# Editing a nanobody against acyl carrier protein

The target is a bacterial acyl carrier protein.

Target sequence: MNHERVFMLNKIKSAIAKQLSLDVSEVHDDSLIIDDLGADSLDAVELLMELEDQFGVSIPDEDVSELKTVLDIDHYIELKRNENRGNL

Starting nanobody, numbered sequentially rather than by an antibody scheme: DVQLVESGGGLVQPGGSLRLSCAASGFTFRTDALGWFRQAPGKEREFIGAIDPITDIAYYEVSEKGRFTISRDNSKNTLYLQMNSLRPEDTAVYYCAAIVTDYAGDTDVYWGQGTLVTVSS

Predicted complex (target, then binder):
Amino acid sequence: MNHERVFMLNKIKSAIAKQLSLDVSEVHDDSLIIDDLGADSLDAVELLMELEDQFGVSIPDEDVSELKTVLDIDHYIELKRNENRGNL
Amino acid sequence: DVQLVESGGGLVQPGGSLRLSCAASGFTFRTDALGWFRQAPGKEREFIGAIDPITDIAYYEVSEKGRFTISRDNSKNTLYLQMNSLRPEDTAVYYCAAIVTDYAGDTDVYWGQGTLVTVSS
């Protein structure tokens, strides 16, 4: 993993842990936001809004159902950031 | 030119505290993150934590276990790593790093030279 990606993944894990009142050591790449980390529907919405804010991306409602694991979120944000750079 | 210069390393006894500084200059582009890594002998470089320079929100790798704190001075030219309850396994060269994006959207990681921290009796 390149060092740029290390910064991003750790930022995402930290945001998840903070929003769900967890120790960051409980947040793994394959953790399910709802089933493993205990988020309810409101927690999930608030988390995604925070991530939109921190990373400057938009997460349309139709995409939310695809974001089940920590790694799903990481890949989605990376894709959205690359689309922004690629549109230049 | 982007320059990162670490200082504050040295010999400290177990259980002690140490504050590392990173003087940052030459940022004519947007800085996306400022952070700390370390490299112990014979090991790969390990992420400690970073700070978002816009929000000042710090984030950390899980293994730091709350002993390390990242902050910046009021001028935002100096990044700090406060290390408490130091252990011999914290012995490493500590590196400051920055993620910088230019106006064309290309990103790069810039590194300081490192500062040695030795935790030993």

The structures, and every verdict on whether an edit helps or hurts binding, come from computation and not from measurement.

## Y59G

The first mutant removes the side chain of Tyr59 in CDR2, which lies against the target's Phe7, Asn10 and Lys11. Predicted binding is weaker than for the starting design, and no reliable pose emerges. Glycine probably leaves bare a stretch of helix that the ring covered, so the tyrosine stays.

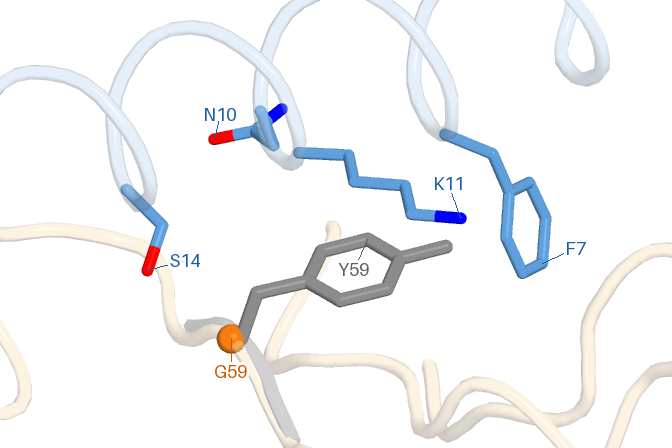
Y59G on the earlier pose, with the old side chain in gray, the new residue in orange and target Phe7, Asn10, Lys11 and Ser14 in blue. Only one of the repeated predictions is pictured each time, with dashes for its possible hydrogen bonds; a bond that most other predictions lack is treated as absent in the text.

## A50V

Ala50, also in CDR2, rests its methyl group on target Phe7, and A50V adds two more carbons there. Predicted affinity decreases, and the complex cannot be modelled with confidence. Valine suits an aromatic neighbor chemically, so the likelier trouble is its branched shape in a tight space.

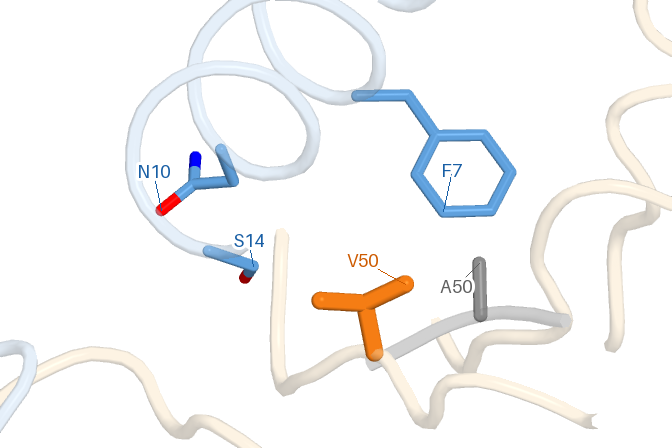
A50V beside target Phe7, Asn10 and Ser14.

## A33I

A33I enlarges another alanine that touches target Phe7, this one in CDR1. Computed binding goes down. There is no trustworthy structure to inspect, but alanine may already fill the room available next to the ring.

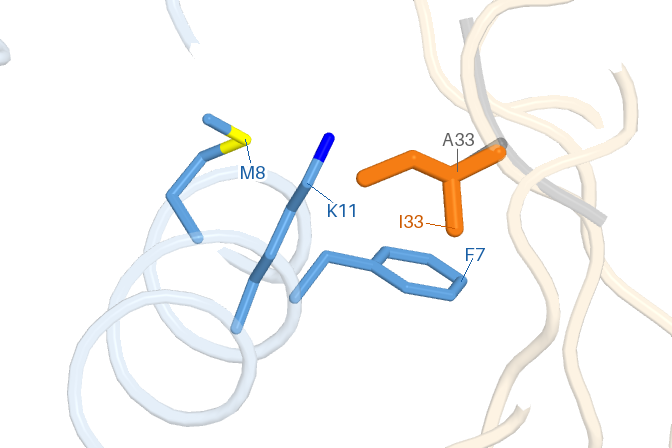
A33I with target Phe7, Met8 and Lys11.

## A33P/D52P/T107D

This mutant edits all three CDRs. Ala33 sits on target Phe7, Asp52 forms a salt bridge with target Lys11, and Thr107 hydrogen-bonds to target Glu4 and Arg85. Predicted binding is weaker, with no dependable pose, and the starting design remains the best design so far. The prolines could distort their loops, the salt bridge is given up, and Asp107 would put a negative charge near target Glu4. Any of these could be responsible.

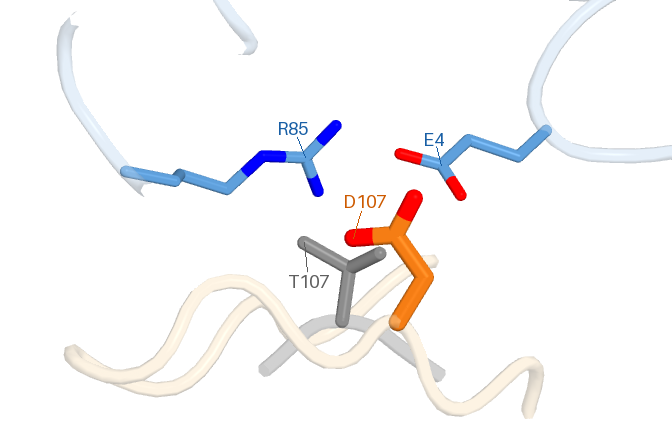
T107D laid onto the earlier pose, near target Glu4 and Arg85.

## D106R

Asp106 in CDR3 makes no consistent contact with the target, and D106R reverses its charge. Predicted affinity increases greatly, and this becomes the best design so far.

Arg106 itself only grazes target Leu88, but the nanobody settles into a different pose. Its Arg30 now hydrogen-bonds to the backbone of target Gln54, its Asp32 backbone bonds to target Lys11, and framework Arg45 meets target His3. In exchange, Ala50 eases off target Phe7, and Val62 leaves target Val24 and Ser25. The benefit seems indirect, with the change of charge perhaps favoring a pose that brings more of CDR1 into play.

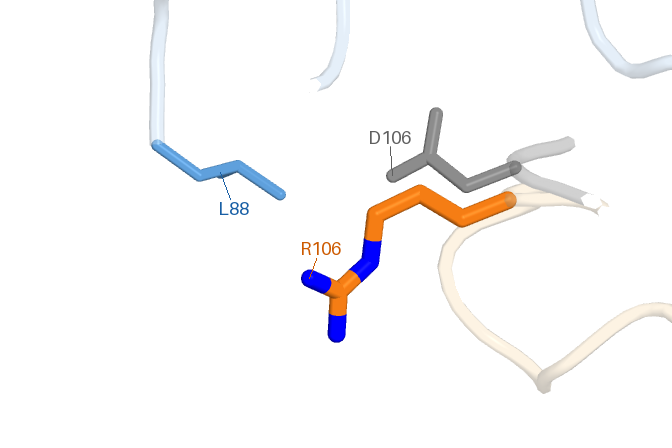
D106R and target Leu88, with the old binder laid onto the new pose.

## D52L/R106V/D108E

In the shifted pose, Asp52 only brushes target Lys11 and Lys18, Arg106 lies by target Leu88, and Asp108 in CDR3 forms a salt bridge with target Arg85. The mutant makes the first two hydrophobic and lengthens the third. Computed binding goes down sharply, leaving no credible pose. Leucine may be a poor neighbor for two lysines, and losing Arg106 may undo its benefit, but the effects cannot be separated.

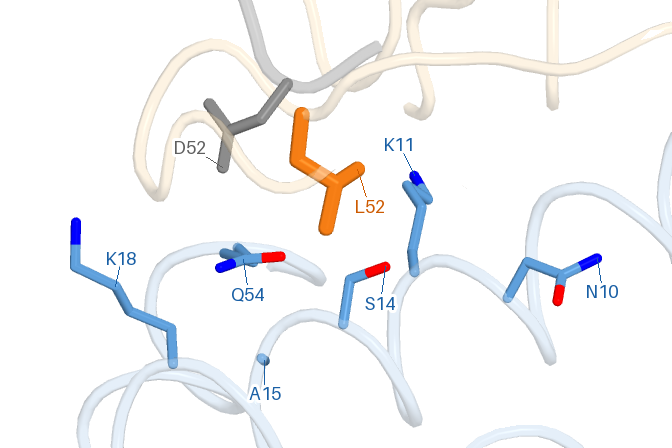
D52L among target Asn10, Lys11, Ser14, Ala15, Lys18 and Gln54.

## A33L/D52E/Y59A

Here Ala33 grows beside target Phe7, Asp52 lengthens near the two target lysines, and Tyr59, now lying across target Asn10, Ser14 and Val24, is cut back to alanine. Predicted binding is much weaker, and the nanobody's placement is uncertain. Enlarging position 33 and shrinking position 59 each hurt the starting design, so both are plausible causes.

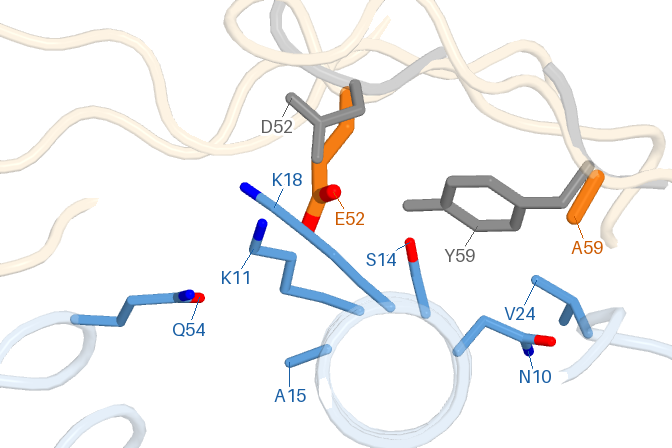
Y59A and D52E on the earlier pose, with target residues including Asn10, Lys11, Ser14, Lys18 and Val24.

## A104S/R106D/T107S

These edits all fall in CDR3. Ala104 has no regular partner, and Arg106 skims target Leu88. Thr107 nestles against target Met8 and Phe55 while its backbone hydrogen-bonds to target Arg81 and Arg85. Predicted affinity decreases.

Ser104 just reaches target Arg85 and Leu88, Asp106 makes no steady contact, and Ser107 bonds to target Glu4 and Arg85. The pose slips back toward the starting arrangement, losing the contacts gained by binder Arg30, Asp32 and Arg45. That fits a role for position 106 in setting the pose, though losing the threonine's methyl group may matter too.

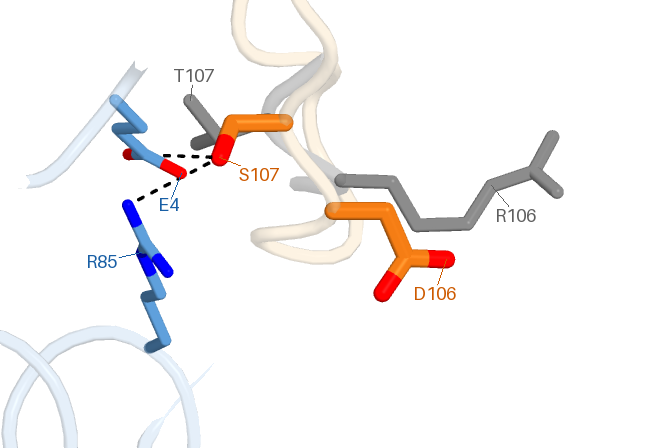
T107S and R106D near target Glu4 and Arg85, with the old binder laid onto the new pose.

## G35Y/T101N/T107D

Gly35 in CDR1 is just within reach of target Phe7, Thr101 in CDR3 grazes target Gln54, and Thr107 leans on target Met8 and Phe55. With all three replaced, computed binding goes down steeply and no convincing pose is found. Tyrosine may not fit where glycine was, and aspartate would bring a charge to a hydrophobic patch.

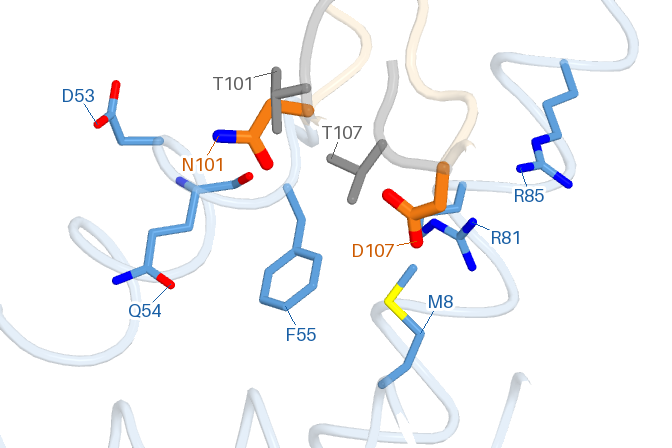
T107D and T101N on the earlier pose, with target Met8, Asp53, Gln54, Phe55, Arg81 and Arg85.

## G105K

G105K puts a long, positive side chain on a CDR3 glycine that lightly touches target Phe55 and Gly56. Predicted binding is stronger, and the edit joins D106R in the best design so far. Lys105 touches the same two residues just as lightly, so the contacts do not explain the gain. An effect on loop shape or overall charge is possible.

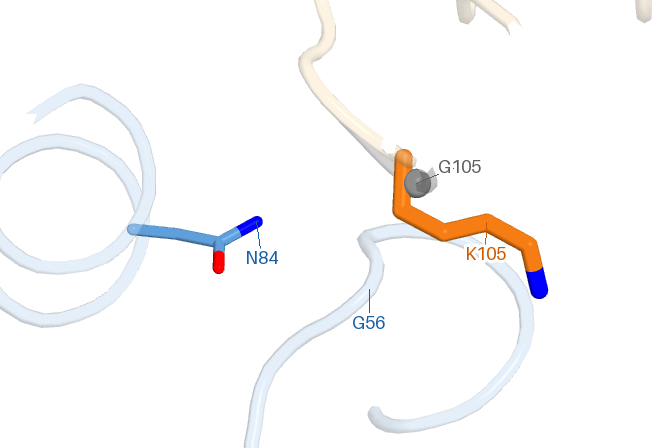
G105K with target Gly56 and Asn84.

## D32E/A50H/D108S

Asp32 in CDR1 bonds through its backbone to target Lys11, Ala50 is at the edge of target Phe7, and Asp108 pairs with target Arg85. When all three change, predicted affinity decreases by a wide margin.

Glu32 keeps the backbone bond and adds contact with target Gln54, while His50 presses on target Phe7 and Lys11 and hydrogen-bonds to Ser14. However, Ser108 cannot make the salt bridge and only brushes target Arg81. Binder Arg30 also loses its hydrogen bond, and the framework contacts rearrange. These losses apparently outweigh the new contacts.

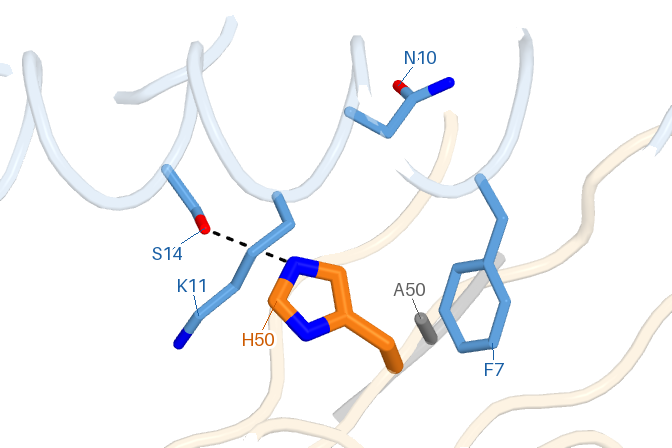
A50H with target Phe7, Asn10, Lys11 and Ser14.

## D32L

D32L swaps Asp32, whose contact with target Lys11 runs through its backbone, for a hydrophobic residue of similar shape. Predicted binding is far weaker, with no reliable pose, and the edit is set aside. Leucine could in principle make the same backbone bond, so that contact does not account for the result.

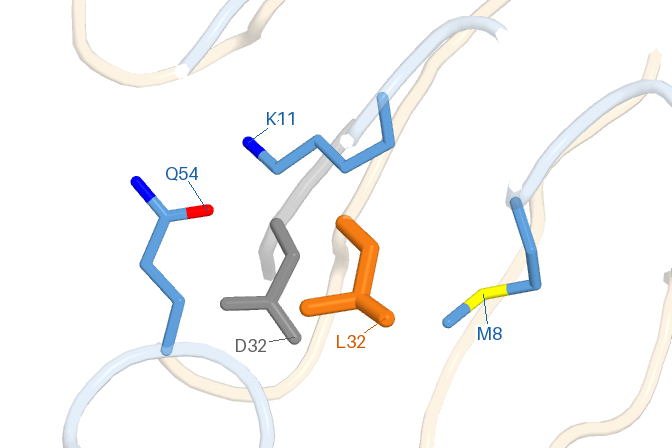
D32L near target Met8, Lys11 and Gln54.

## Y59Q/A98W/R106W

Glutamine replaces Tyr59 over target Asn10, Ser14 and Val24. In CDR3, tryptophans replace Ala98 and Arg106, which make glancing contact with target Phe7 and Arg85 respectively. Computed binding goes down a long way, and the modelled complex is unreliable. Losing the tyrosine ring, crowding position 98 and removing the charge at 106 could each contribute.

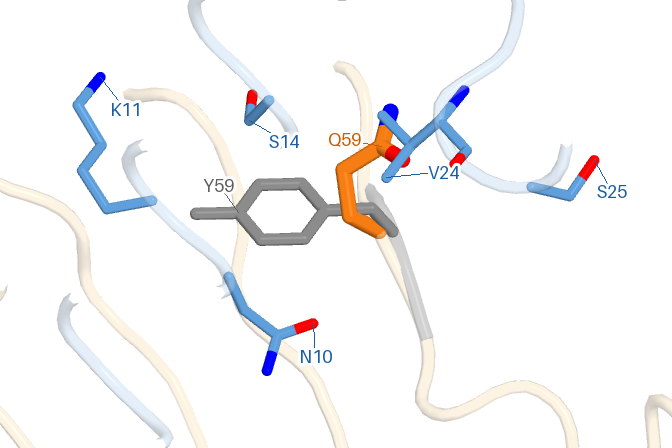
Y59Q on the earlier pose, with target Asn10, Lys11, Ser14, Val24 and Ser25.

## Y103G/K105G/R106D

This mutant strips the side chain from Tyr103, which has no steady target contact, and restores the starting residues at 105 and 106. Lys105 skims target Phe55 and Gly56, and Arg106 skims target Arg85. Predicted affinity decreases greatly.

Gly103 stays out of contact and Gly105 grazes target Arg85, with which Asp106 now forms a salt bridge. But the pose moves, parting Tyr59 from target Val24, Ile99 from target Lys11, and Thr107 from target Met8. The new ion pair seems not to repay that lost packing, and two added glycines may also loosen the loop.

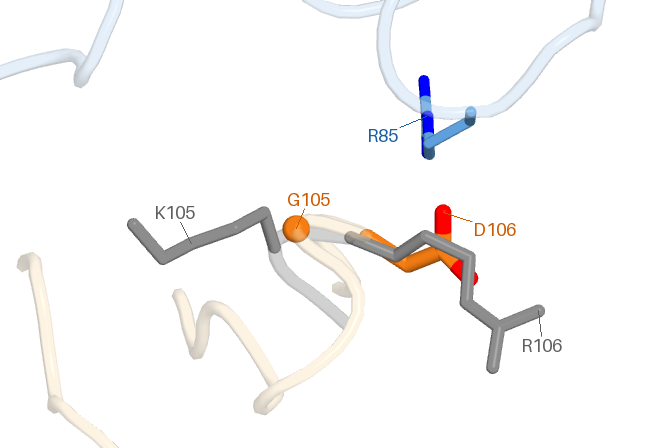
K105G and R106D beside target Arg85, with the old binder laid onto the new pose.

## A98V

A98V modestly enlarges Ala98, near the base of CDR3 and only just touching target Phe7. Predicted binding is much weaker, and no pose can be trusted. Together with the tryptophan mutant, this suggests that position 98 has little spare room, either against the target or within the nanobody.

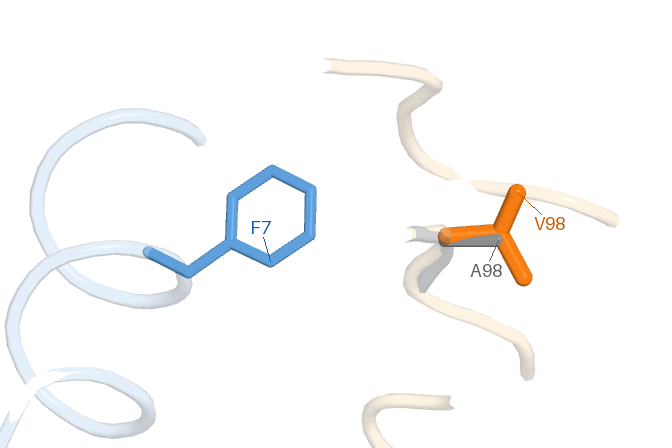
A98V laid onto the earlier pose, next to target Phe7.

## D32L/V100A/K105G

Leucine replaces Asp32, whose backbone bonds to target Lys11. In CDR3, Val100, with no consistent target contact, becomes alanine, and Lys105, close to target Phe55 and Gly56, returns to glycine. Computed binding goes up, and all three edits enter the best design so far.

Leu32 keeps the backbone bond and lays its side chain against target Lys11, Gln54 and Phe55, while Ala100 and Gly105 make no steady contact. Binder Arg30 trades its hydrogen bond for a salt bridge with target Asp53, and binder Thr55 reaches target Lys18. Thr107 leaves target Met8 but bonds to the backbone of target Phe55.

Leucine suits an aromatic ring and the aliphatic stem of a lysine, yet D32L alone is strongly unfavorable. One or both CDR3 edits may let it settle in, so the gain belongs to the combination.

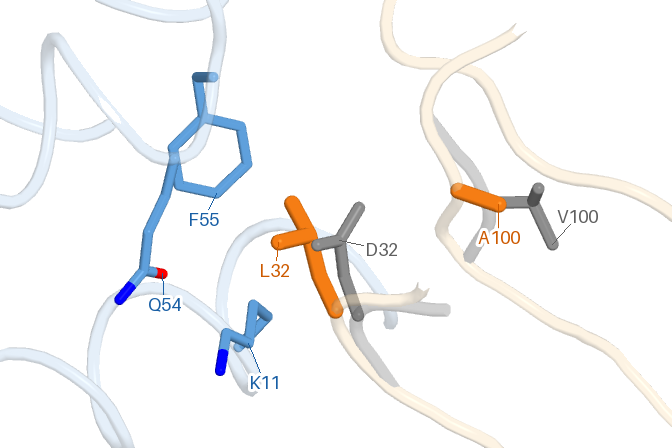
D32L and V100A with target Lys11, Gln54 and Phe55.

## Y59T

Tyr59 still spans target Asn10, Ser14 and Val24, and Y59T keeps a hydroxyl while dropping the ring. Predicted affinity decreases. Thr59 hydrogen-bonds to target Asn10 and touches Val24 but no longer covers Ser14. The breadth of the ring seems to be worth more here than the added hydrogen bond.

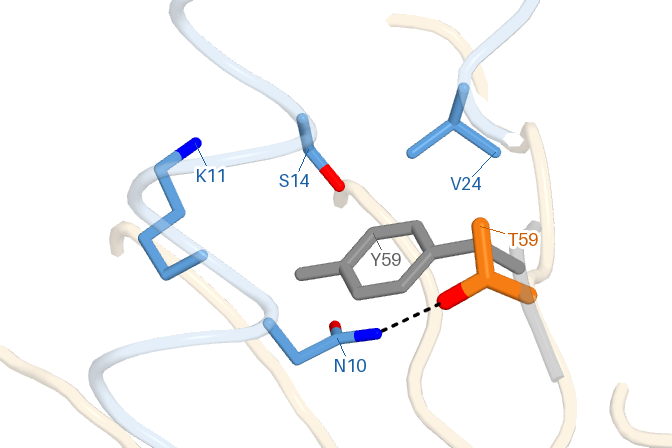
Y59T with target Asn10, Lys11, Ser14 and Val24.

## R30K/D52S/Y59N

Arg30 and Asp52 form salt bridges with target Asp53 and Lys11 respectively, and Tyr59 covers target Asn10, Ser14 and Val24. With smaller residues at all three, predicted binding is far weaker and no dependable pose remains. Lysine keeps the charge at 30, so the lost carboxylate and ring are the likelier causes, though no edit is isolated here.

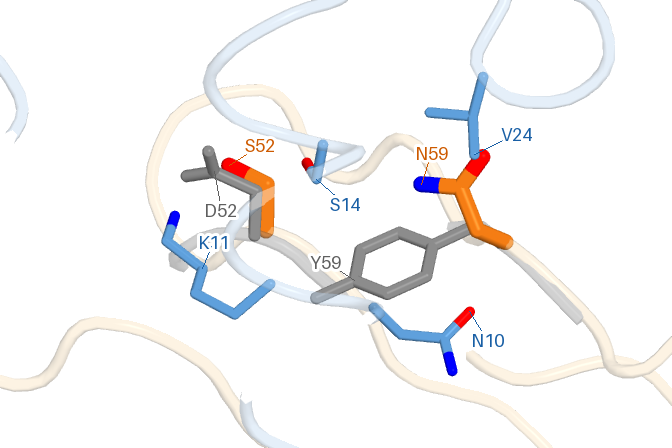
Y59N and D52S on the earlier pose, with target Asn10, Lys11, Ser14 and Val24.

## D32L/V100A/D106R and what the target wants

The best design overall carries D32L/V100A/D106R. Its predicted binding is far stronger than the starting design's, and its interface is modelled with moderate confidence.

Final sequence: DVQLVESGGGLVQPGGSLRLSCAASGFTFRTLALGWFRQAPGKEREFIGAIDPITDIAYYEVSEKGRFTISRDNSKNTLYLQMNSLRPEDTAVYYCAAIATDYAGRTDVYWGQGTLVTVSS

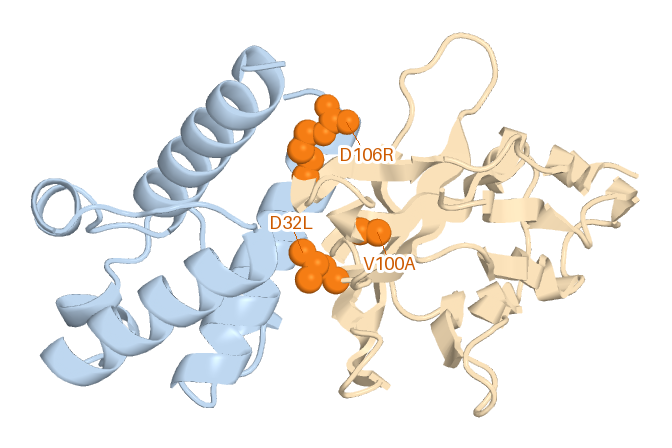
The whole final complex, with the target in pale blue, the binder in pale orange and the side chains that differ from the start as orange spheres.

The predictions favor a close hydrophobic fit around target Phe7, built from binder Ala33, Phe37, Phe47, Ala97, Ile99 and Val109. Framework Arg45 and Trp111 extend the contact to target His3. At position 59 they favor tyrosine's broad ring across target Asn10, Ser14 and Val24, since every mutant that replaces it loses ground. Target Phe55 is met by Thr107 and Leu32, the leucine being favored only alongside Ala100 and Gly105.

Around this core, the modelled interface pairs opposite charges: binder Arg30 with target Asp53, binder Asp52 with target Lys11, and binder Asp108 with target Arg81 and Arg85. Arginine is preferred at 106 although it hardly touches the target, probably because it influences the pose.

The predictions argue against larger side chains at binder positions 33, 50 and 98, smaller ones at 59, and aspartate at 106. They also disfavor mutants that gain a local hydrogen bond or salt bridge while giving up established packing along the target's helices.